# Designing a minibinder for a YlbF family regulator

The helical surface of this YlbF family regulator, from a Bacillota bacterium, poses a problem of mixed chemistry. Hydrophobic side chains lie among glutamines and charged residues, so a binder has to cover the oily patches while leaving each polar group either a partner or access to water.

Target sequence: MIKEKAAELAAAIKESEEYKGLQSARARVKLDPNASDLLDRLQLLQEKIIGLQQQGQAITQEVVEELRTLEGQMQLNLTLRHMVESQQKFEDLMDGVNQILAETLN

Starting binder, 94 residues: SVRLLIPSFRRRLEEFGDPELVERIMPPLDRAARIVAFLLEDEDDPAEVERREIEVVGADFVVRAQAALKGDPEKTQRIIRAGQEVARDELARV

In silico complex, binder last:
Amino acid sequence: MIKEKAAELAAAIKESEEYKGLQSARARVKLDPNASDLLDRLQLLQEKIIGLQQQGQAITQEVVEELRTLEGQMQLNLTLRHMVESQQKFEDLMDGVNQILAETLN
Amino acid sequence: SVRLLIPSFRRRLEEFGDPELVERIMPPLDRAARIVAFLLEDEDDPAEVERREIEVVGADFVVRAQAALKGDPEKTQRIIRAGQEVARDELARV
Repeated sequence: MIKEKAAELAAAIKESEEYKGLQSARARVKLDPNASDLLDRLQLLQEKIIGLQQQGQAITQEVVEELRTLEGQMQLNLTLRHMVESQQKFEDLMDGVNQILAETLN
Repeated sequence: SVRLLIPSFRRRLEEFGDPELVERIMPPLDRAARIVAFLLEDEDDPAEVERREIEVVGADFVVRAQAALKGDPEKTQRIIRAGQEVARDELARV
């Protein structure tokens, strides 16, 4: 049955180095107070930007500089960089799975 | 999802024929999009996750276009409009 094979595929994905590495990287972010603080600040800034745009208000140079500064701080955080890299590796795995399906069903 | 969203923004931005602009905007946008995905990891509704990703990445694109094109308001507006069209088209698919 197709659903049974899909469940087997999901189980294999969860056993992959890419999936396990991503879950480990996510856990490390939650345990790193500097990384967690940077993410909290980013989330507040994102909500600020979205709110300004929904109200039809201009994005000020002050907001642009806040994003630039925060982005620089996040790029210096090795825990966040590792998490982004781990996520890319998992997406590469999933792209490969999707490519096999596309080629096979062609 | 981030896998389909980022290439859509890149492809649309490439149509402006300015490779330096693409490389100024797209790497930090891609990083922002991946962080948004992390922030939404506990959300159970896949449609809400995708909608929120599009909203945040689209807003971030606007800010980065403004920063990258300081001093060229007509080009800035065209690129902002292009990014808004990408976001609108992606939301319609959700």

All complexes here are computed models, and all binding outcomes are predictions rather than measurements.

The binder meets the target mainly through helices 2 and 3. Each mutant makes one swap in the working design, the best binder so far.

## 1. R3K

What happens when lysine replaces arginine in binder helix 1?

Prediction: R3K is expected to leave affinity about the same, and is not kept. R3 lies against target D95 and forms a salt bridge with it. Lysine preserves that bridge while resting against target E91.

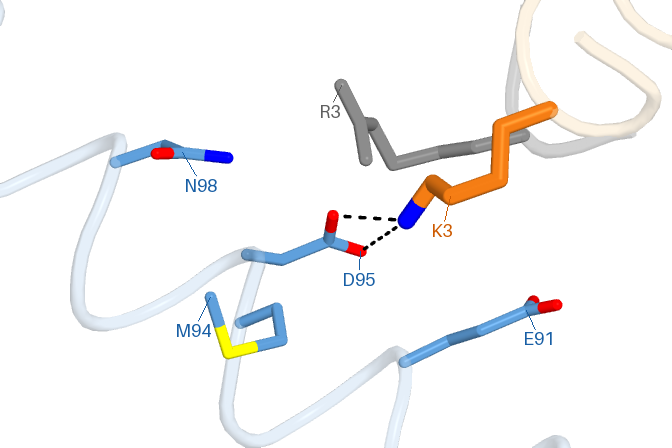
R3K near target E91, M94, D95 and N98, with the old side chain gray, the new one orange and target residues blue. These views use one predicted model apiece and draw its polar contacts as dashes; the text follows the consensus of the predictions, so the two can differ.

## 2. R3M

What if the same position carries uncharged methionine?

Prediction: R3M is predicted to be tolerated, without benefit. Methionine touches target E91 and gives up the bridge to target D95, suggesting that this charge pair contributes little. R3 stays.

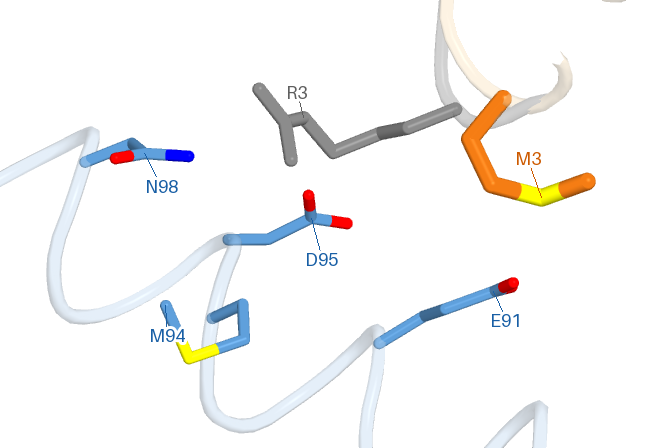
R3M beside target E91, M94, D95 and N98.

## 3. D60H

How does histidine compare with aspartate in binder helix 3?

Prediction: D60H is predicted to improve binding. Aspartate only grazes target L67, whereas histidine packs against it and hydrogen-bonds to target Q46. The ring probably suits this spot because it offers both a flat surface and polar nitrogens. Removing a negative charge near target E71 may also help. D60H joins the working design.

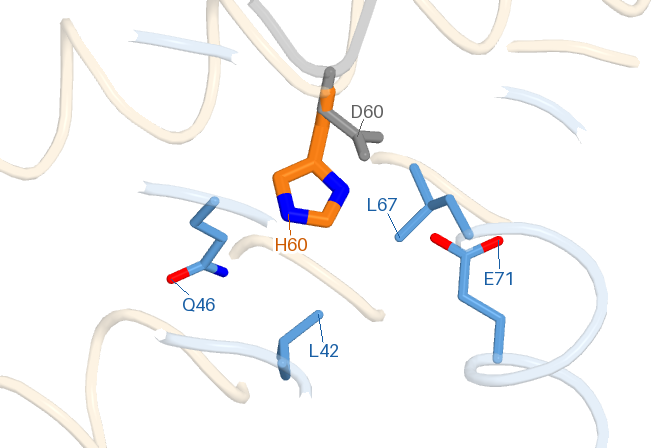
D60H among target L42, Q46, L67 and E71.

## 4. L39Q

What follows when a leucine in binder helix 2 becomes glutamine?

Prediction: L39Q is expected to enhance affinity. The binder's leucine rests against target L39 and Q43, and glutamine trades those contacts for a hydrogen bond to target Q46. Elsewhere, binder R34 gains packing against target E91. A slim amide plausibly matches the neighboring target glutamines better than a hydrocarbon does. The working design now carries L39Q/D60H.

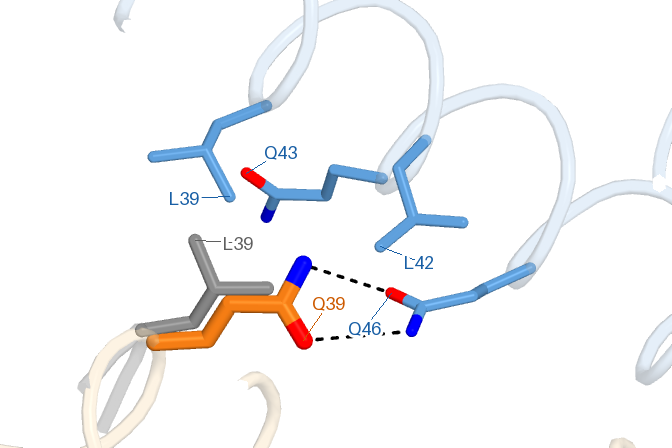
Binder swap L39Q facing target L39, L42, Q43 and Q46.

## 5. E55Q

Does the charge on E55 in binder helix 3 matter?

Prediction: The predicted effect of E55Q is neutral. Both side chains lie against target I50, but glutamine loses the hydrogen bond to target Q54. Neither the charge nor that bond appears decisive, and E55 remains.

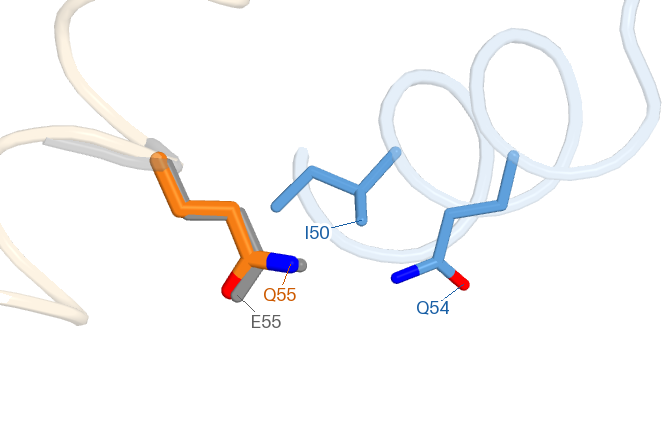
E55Q next to target I50 and Q54.

## 6. A59Y

What does an aromatic ring do in place of alanine in binder helix 3?

Prediction: A59Y is predicted to impair binding. Alanine scarcely reaches target I49, I50 and Q53, while tyrosine packs against all three, and binder V63 gains contact with target I59. However, binder R34, E55 and Q66 lose their packing against target E91, I50 and I59, respectively. The ring may shift the binder enough to cost more than it adds. A59 is retained.

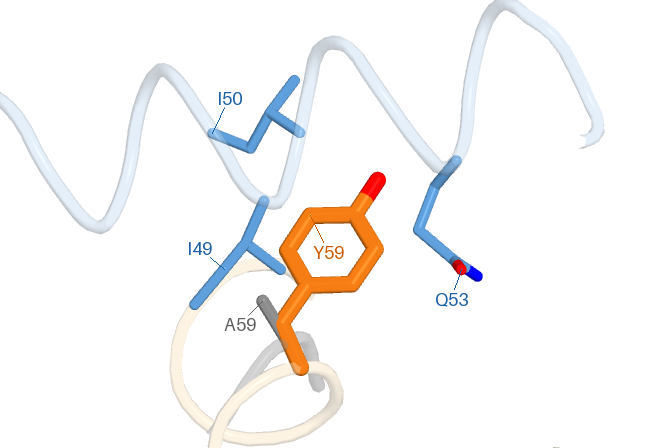
A59Y opposite target I49, I50 and Q53.

## 7. V56I

Does one extra carbon at position 56 of binder helix 3 make a difference?

Prediction: V56I leaves predicted binding essentially unchanged. Isoleucine sits against target Q46 just as valine does and finds no new partner. The working design keeps V56.

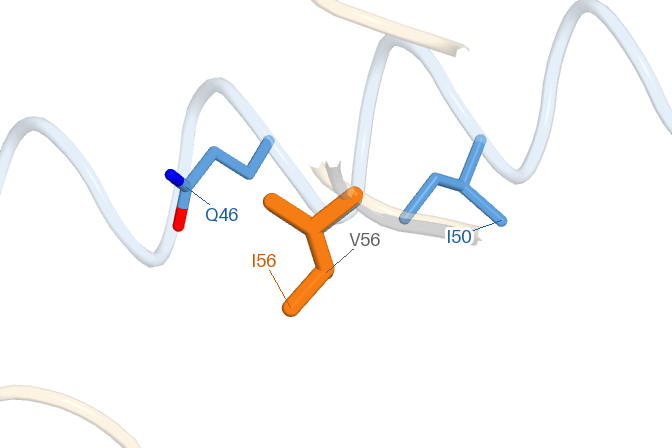
V56I beside target Q46 and I50.

## 8. R64H

How does histidine fare in place of arginine in binder helix 3?

Prediction: R64H is predicted to be tolerated, with no advantage. The salt bridge to target E71 becomes a hydrogen bond with packing. Binder A67 gains contact with target R68, while binder Q66 loses its packing against target I59. These changes seem to balance, and R64 stays.

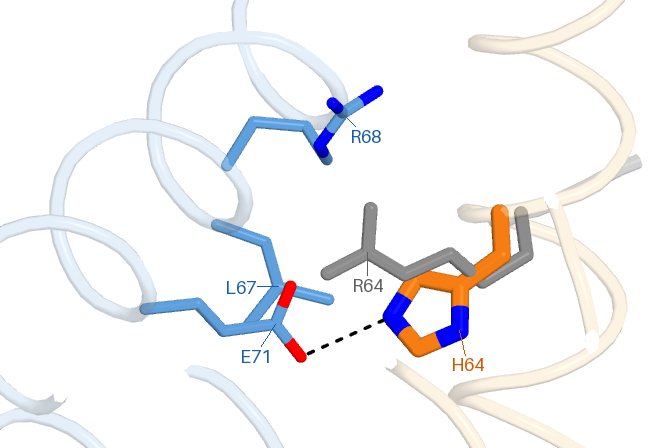
R64H near target L67, R68 and E71.

## 9. H60M

What if methionine takes over position 60 in binder helix 3?

Prediction: H60M is expected to reduce affinity. In the working design, histidine now hydrogen-bonds to both Q46 and E71 of the target and touches its L67. Methionine packs against target Q46, I49 and L67 but makes neither bond, and binder R34 loses packing against target E91. Extra nonpolar contact apparently cannot replace the polar pairing, so H60 is kept.

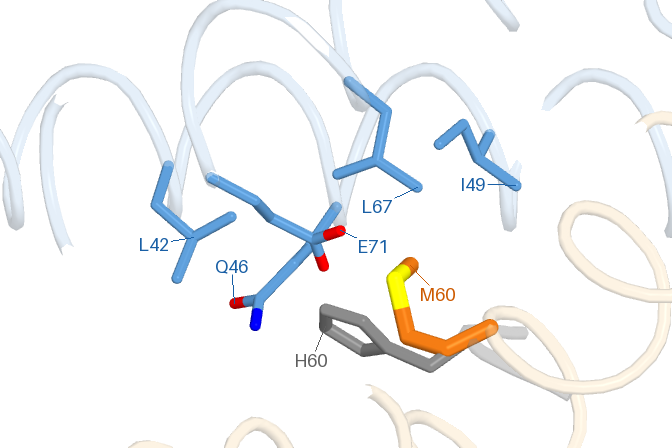
H60M among target L42, Q46, I49, L67 and E71.

## 10. I35G

What is the effect of glycine at position 35 in binder helix 2?

Prediction: The predicted effect of I35G is strongly negative. Isoleucine covers target M74 and V84, whereas glycine makes no lasting contact. Binder R31 loses its hydrogen bond to target Q75, and binder R34 its packing against target V84 and Q87, although binder V62 picks up target Q53 and I59. Glycine probably both uncovers a hydrophobic patch and loosens the helix. I35 stays.

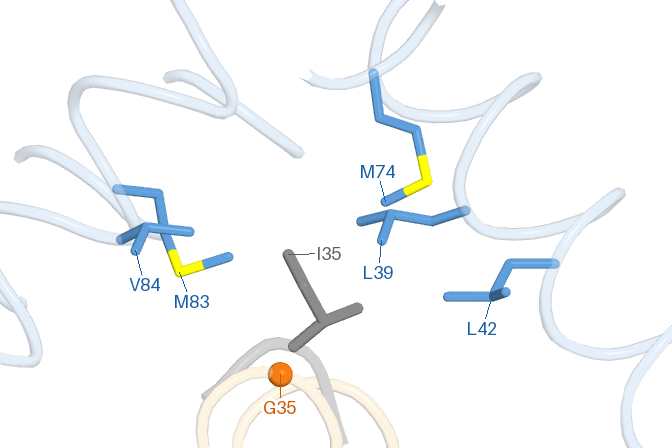
I35G facing target L39, L42, M74, M83 and V84.

## 11. Q39Y

How does tyrosine compare with glutamine in binder helix 2?

Prediction: Q39Y is predicted to be highly damaging, and is dropped. Tyrosine keeps a hydrogen bond to target Q46 and adds packing against target Q43 and Q46. Binder H60 also gains packing against that Q46, while binder R34 loses it against target E91. These contacts hardly explain so large an effect, though the rigid ring may fit poorly.

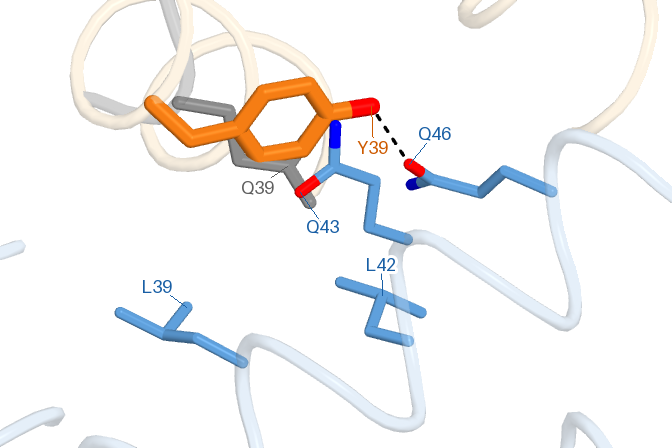
Q39Y opposite target L39, L42, Q43 and Q46.

## 12. Q39I

And what does isoleucine do at that position?

Prediction: Q39I is expected to reduce affinity sharply. Isoleucine touches target Q43 but cannot hydrogen-bond to target Q46, and binder R34 and F38 lose packing against target E91 and K30, respectively. Together, leucine, tyrosine and isoleucine suggest that this position needs both hydrogen bonding and a slender, flexible shape. Q39 remains.

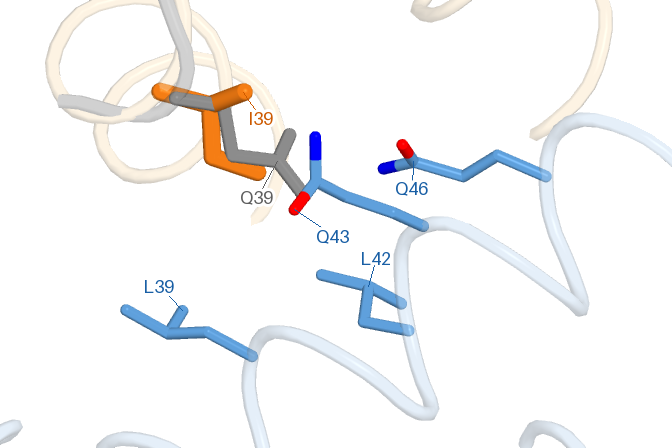
Q39I beside target L39, L42, Q43 and Q46.

## 13. R34K

Does it matter which basic residue occupies position 34 in binder helix 2?

Prediction: R34K has little effect on predicted affinity. Lysine preserves the salt bridge to target E91 and the packing against target Q87, Q88 and E91. It loses target V84 but adds a hydrogen bond to target Q88, while binder D30 comes close to the like-charged target E91. Either long cation seems to serve, and R34 is retained.

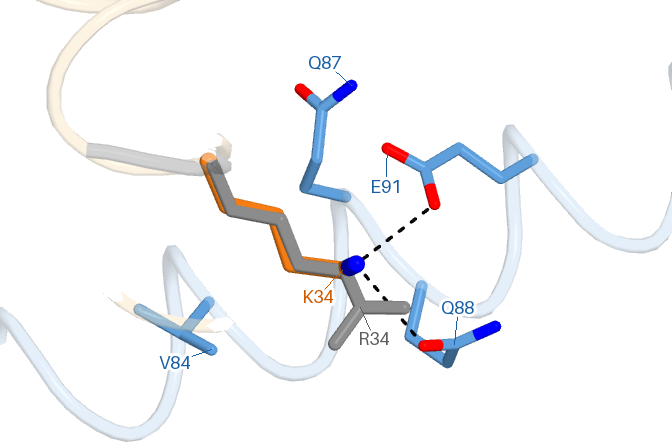
R34K alongside target V84, Q87, Q88 and E91.

## 14. R3V

What happens with valine at position 3 in binder helix 1?

Prediction: R3V is predicted to impair binding. In the current working design R3 only brushes target N98, and valine only brushes target D95, so direct contacts explain little. Binder R34 does lose packing against target E91. Since lysine and methionine are tolerated in the starting design, the cause may be valine's β-branching, which suits helices less well. R3 stays.

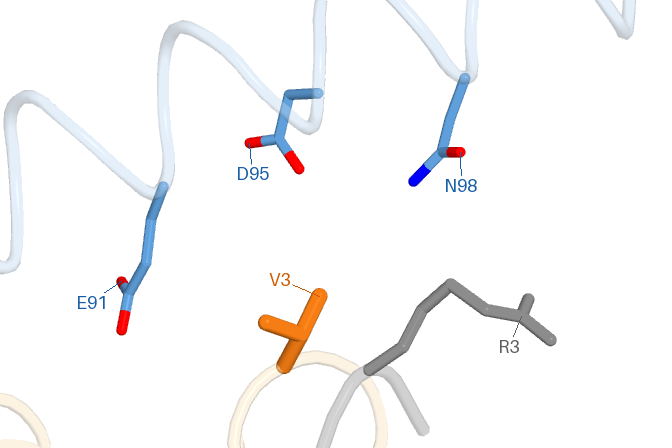
R3V near target E91, D95 and N98.

## 15. F38D

How does aspartate fare in place of phenylalanine in binder helix 2?

Prediction: For F38D, the predicted effect is negative. The ring spans target R26, V29, K30, L39 and M83. Aspartate forms a salt bridge with target R26 but packs only against target M83, and binder R34 loses packing against target E91. A charge pair seems a poor exchange for broad nonpolar coverage, so F38 is kept.

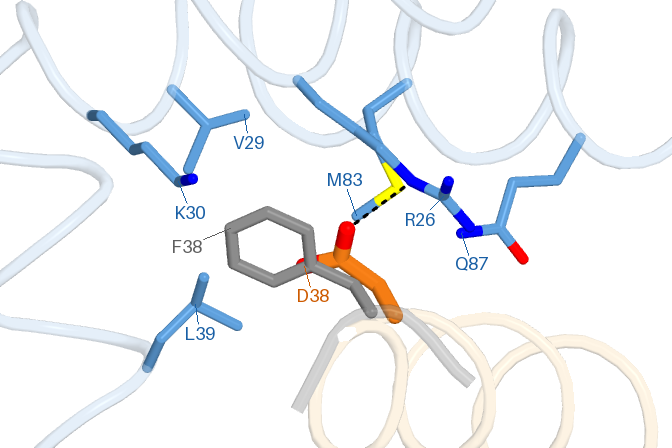
F38D among target R26, V29, K30, L39, M83 and Q87.

## 16. F38Y

What if that ring gains a hydroxyl group?

Prediction: F38Y is predicted to be tolerated, without gain. Tyrosine covers the same target residues as phenylalanine, supporting the idea that the ring is what counts. The swap is not carried forward.

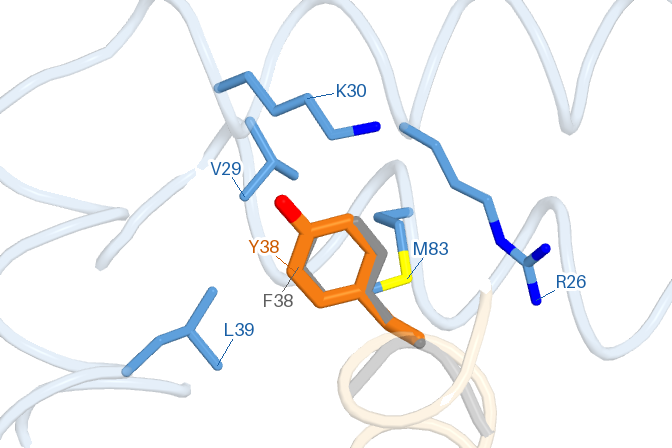
F38Y facing target R26, V29, K30, L39 and M83.

## 17. D42I

What does isoleucine do in the loop between binder helices 2 and 3?

Prediction: D42I is predicted to impair binding severely. Aspartate makes only glancing contact with target K30, isoleucine has no stable target partner, and binder R31 loses its hydrogen bond to target Q75. The contacts do not account for the size of the effect. Aspartate may support the loop's shape or complement the nearby positive charge. D42 stays.

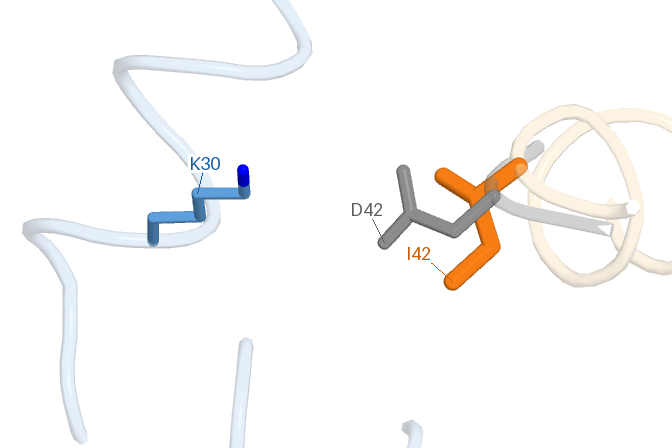
D42I near target K30.

## The final design

The best design overall is L39Q/D60H. It is predicted to bind far better than the start, and its interface is modelled with confidence.

Final sequence: SVRLLIPSFRRRLEEFGDPELVERIMPPLDRAARIVAFQLEDEDDPAEVERREIEVVGAHFVVRAQAALKGDPEKTQRIIRAGQEVARDELARV

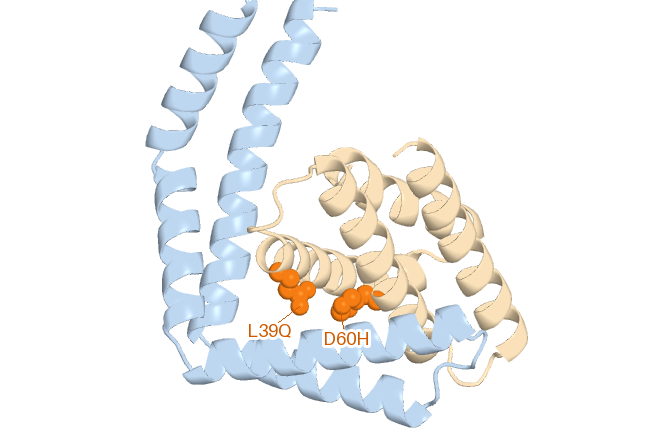
The final complex, with the target pale blue, the binder pale orange and the side chains from L39Q/D60H as orange spheres.

## What this target wants from a binder

The predictions favor hydrophobic cover from binder helix 2: an aliphatic side chain at 35 over target M74 and V84, and an aromatic ring, phenylalanine or tyrosine, at 38. Around target Q46 they favor polar partners of the appropriate shape, with glutamine at binder 39 and histidine at binder 60, which also reaches target E71.

Other positions allow more latitude. Arginine or lysine at binder 34 pairs with target E91, and arginine or histidine at binder 64 with target E71. Binder 55 and 56 accept conservative swaps. The model also uses binder R31, E41, R52, V63 and Q66, though no mutant tests them directly.

The predictions argue against glycine at binder 35, aspartate at 38, hydrophobic or bulky residues at 39, methionine or aspartate at 60, and a large ring at 59. They also favor keeping aspartate in the loop at 42 and avoiding valine at 3, even though both positions make little contact with the target.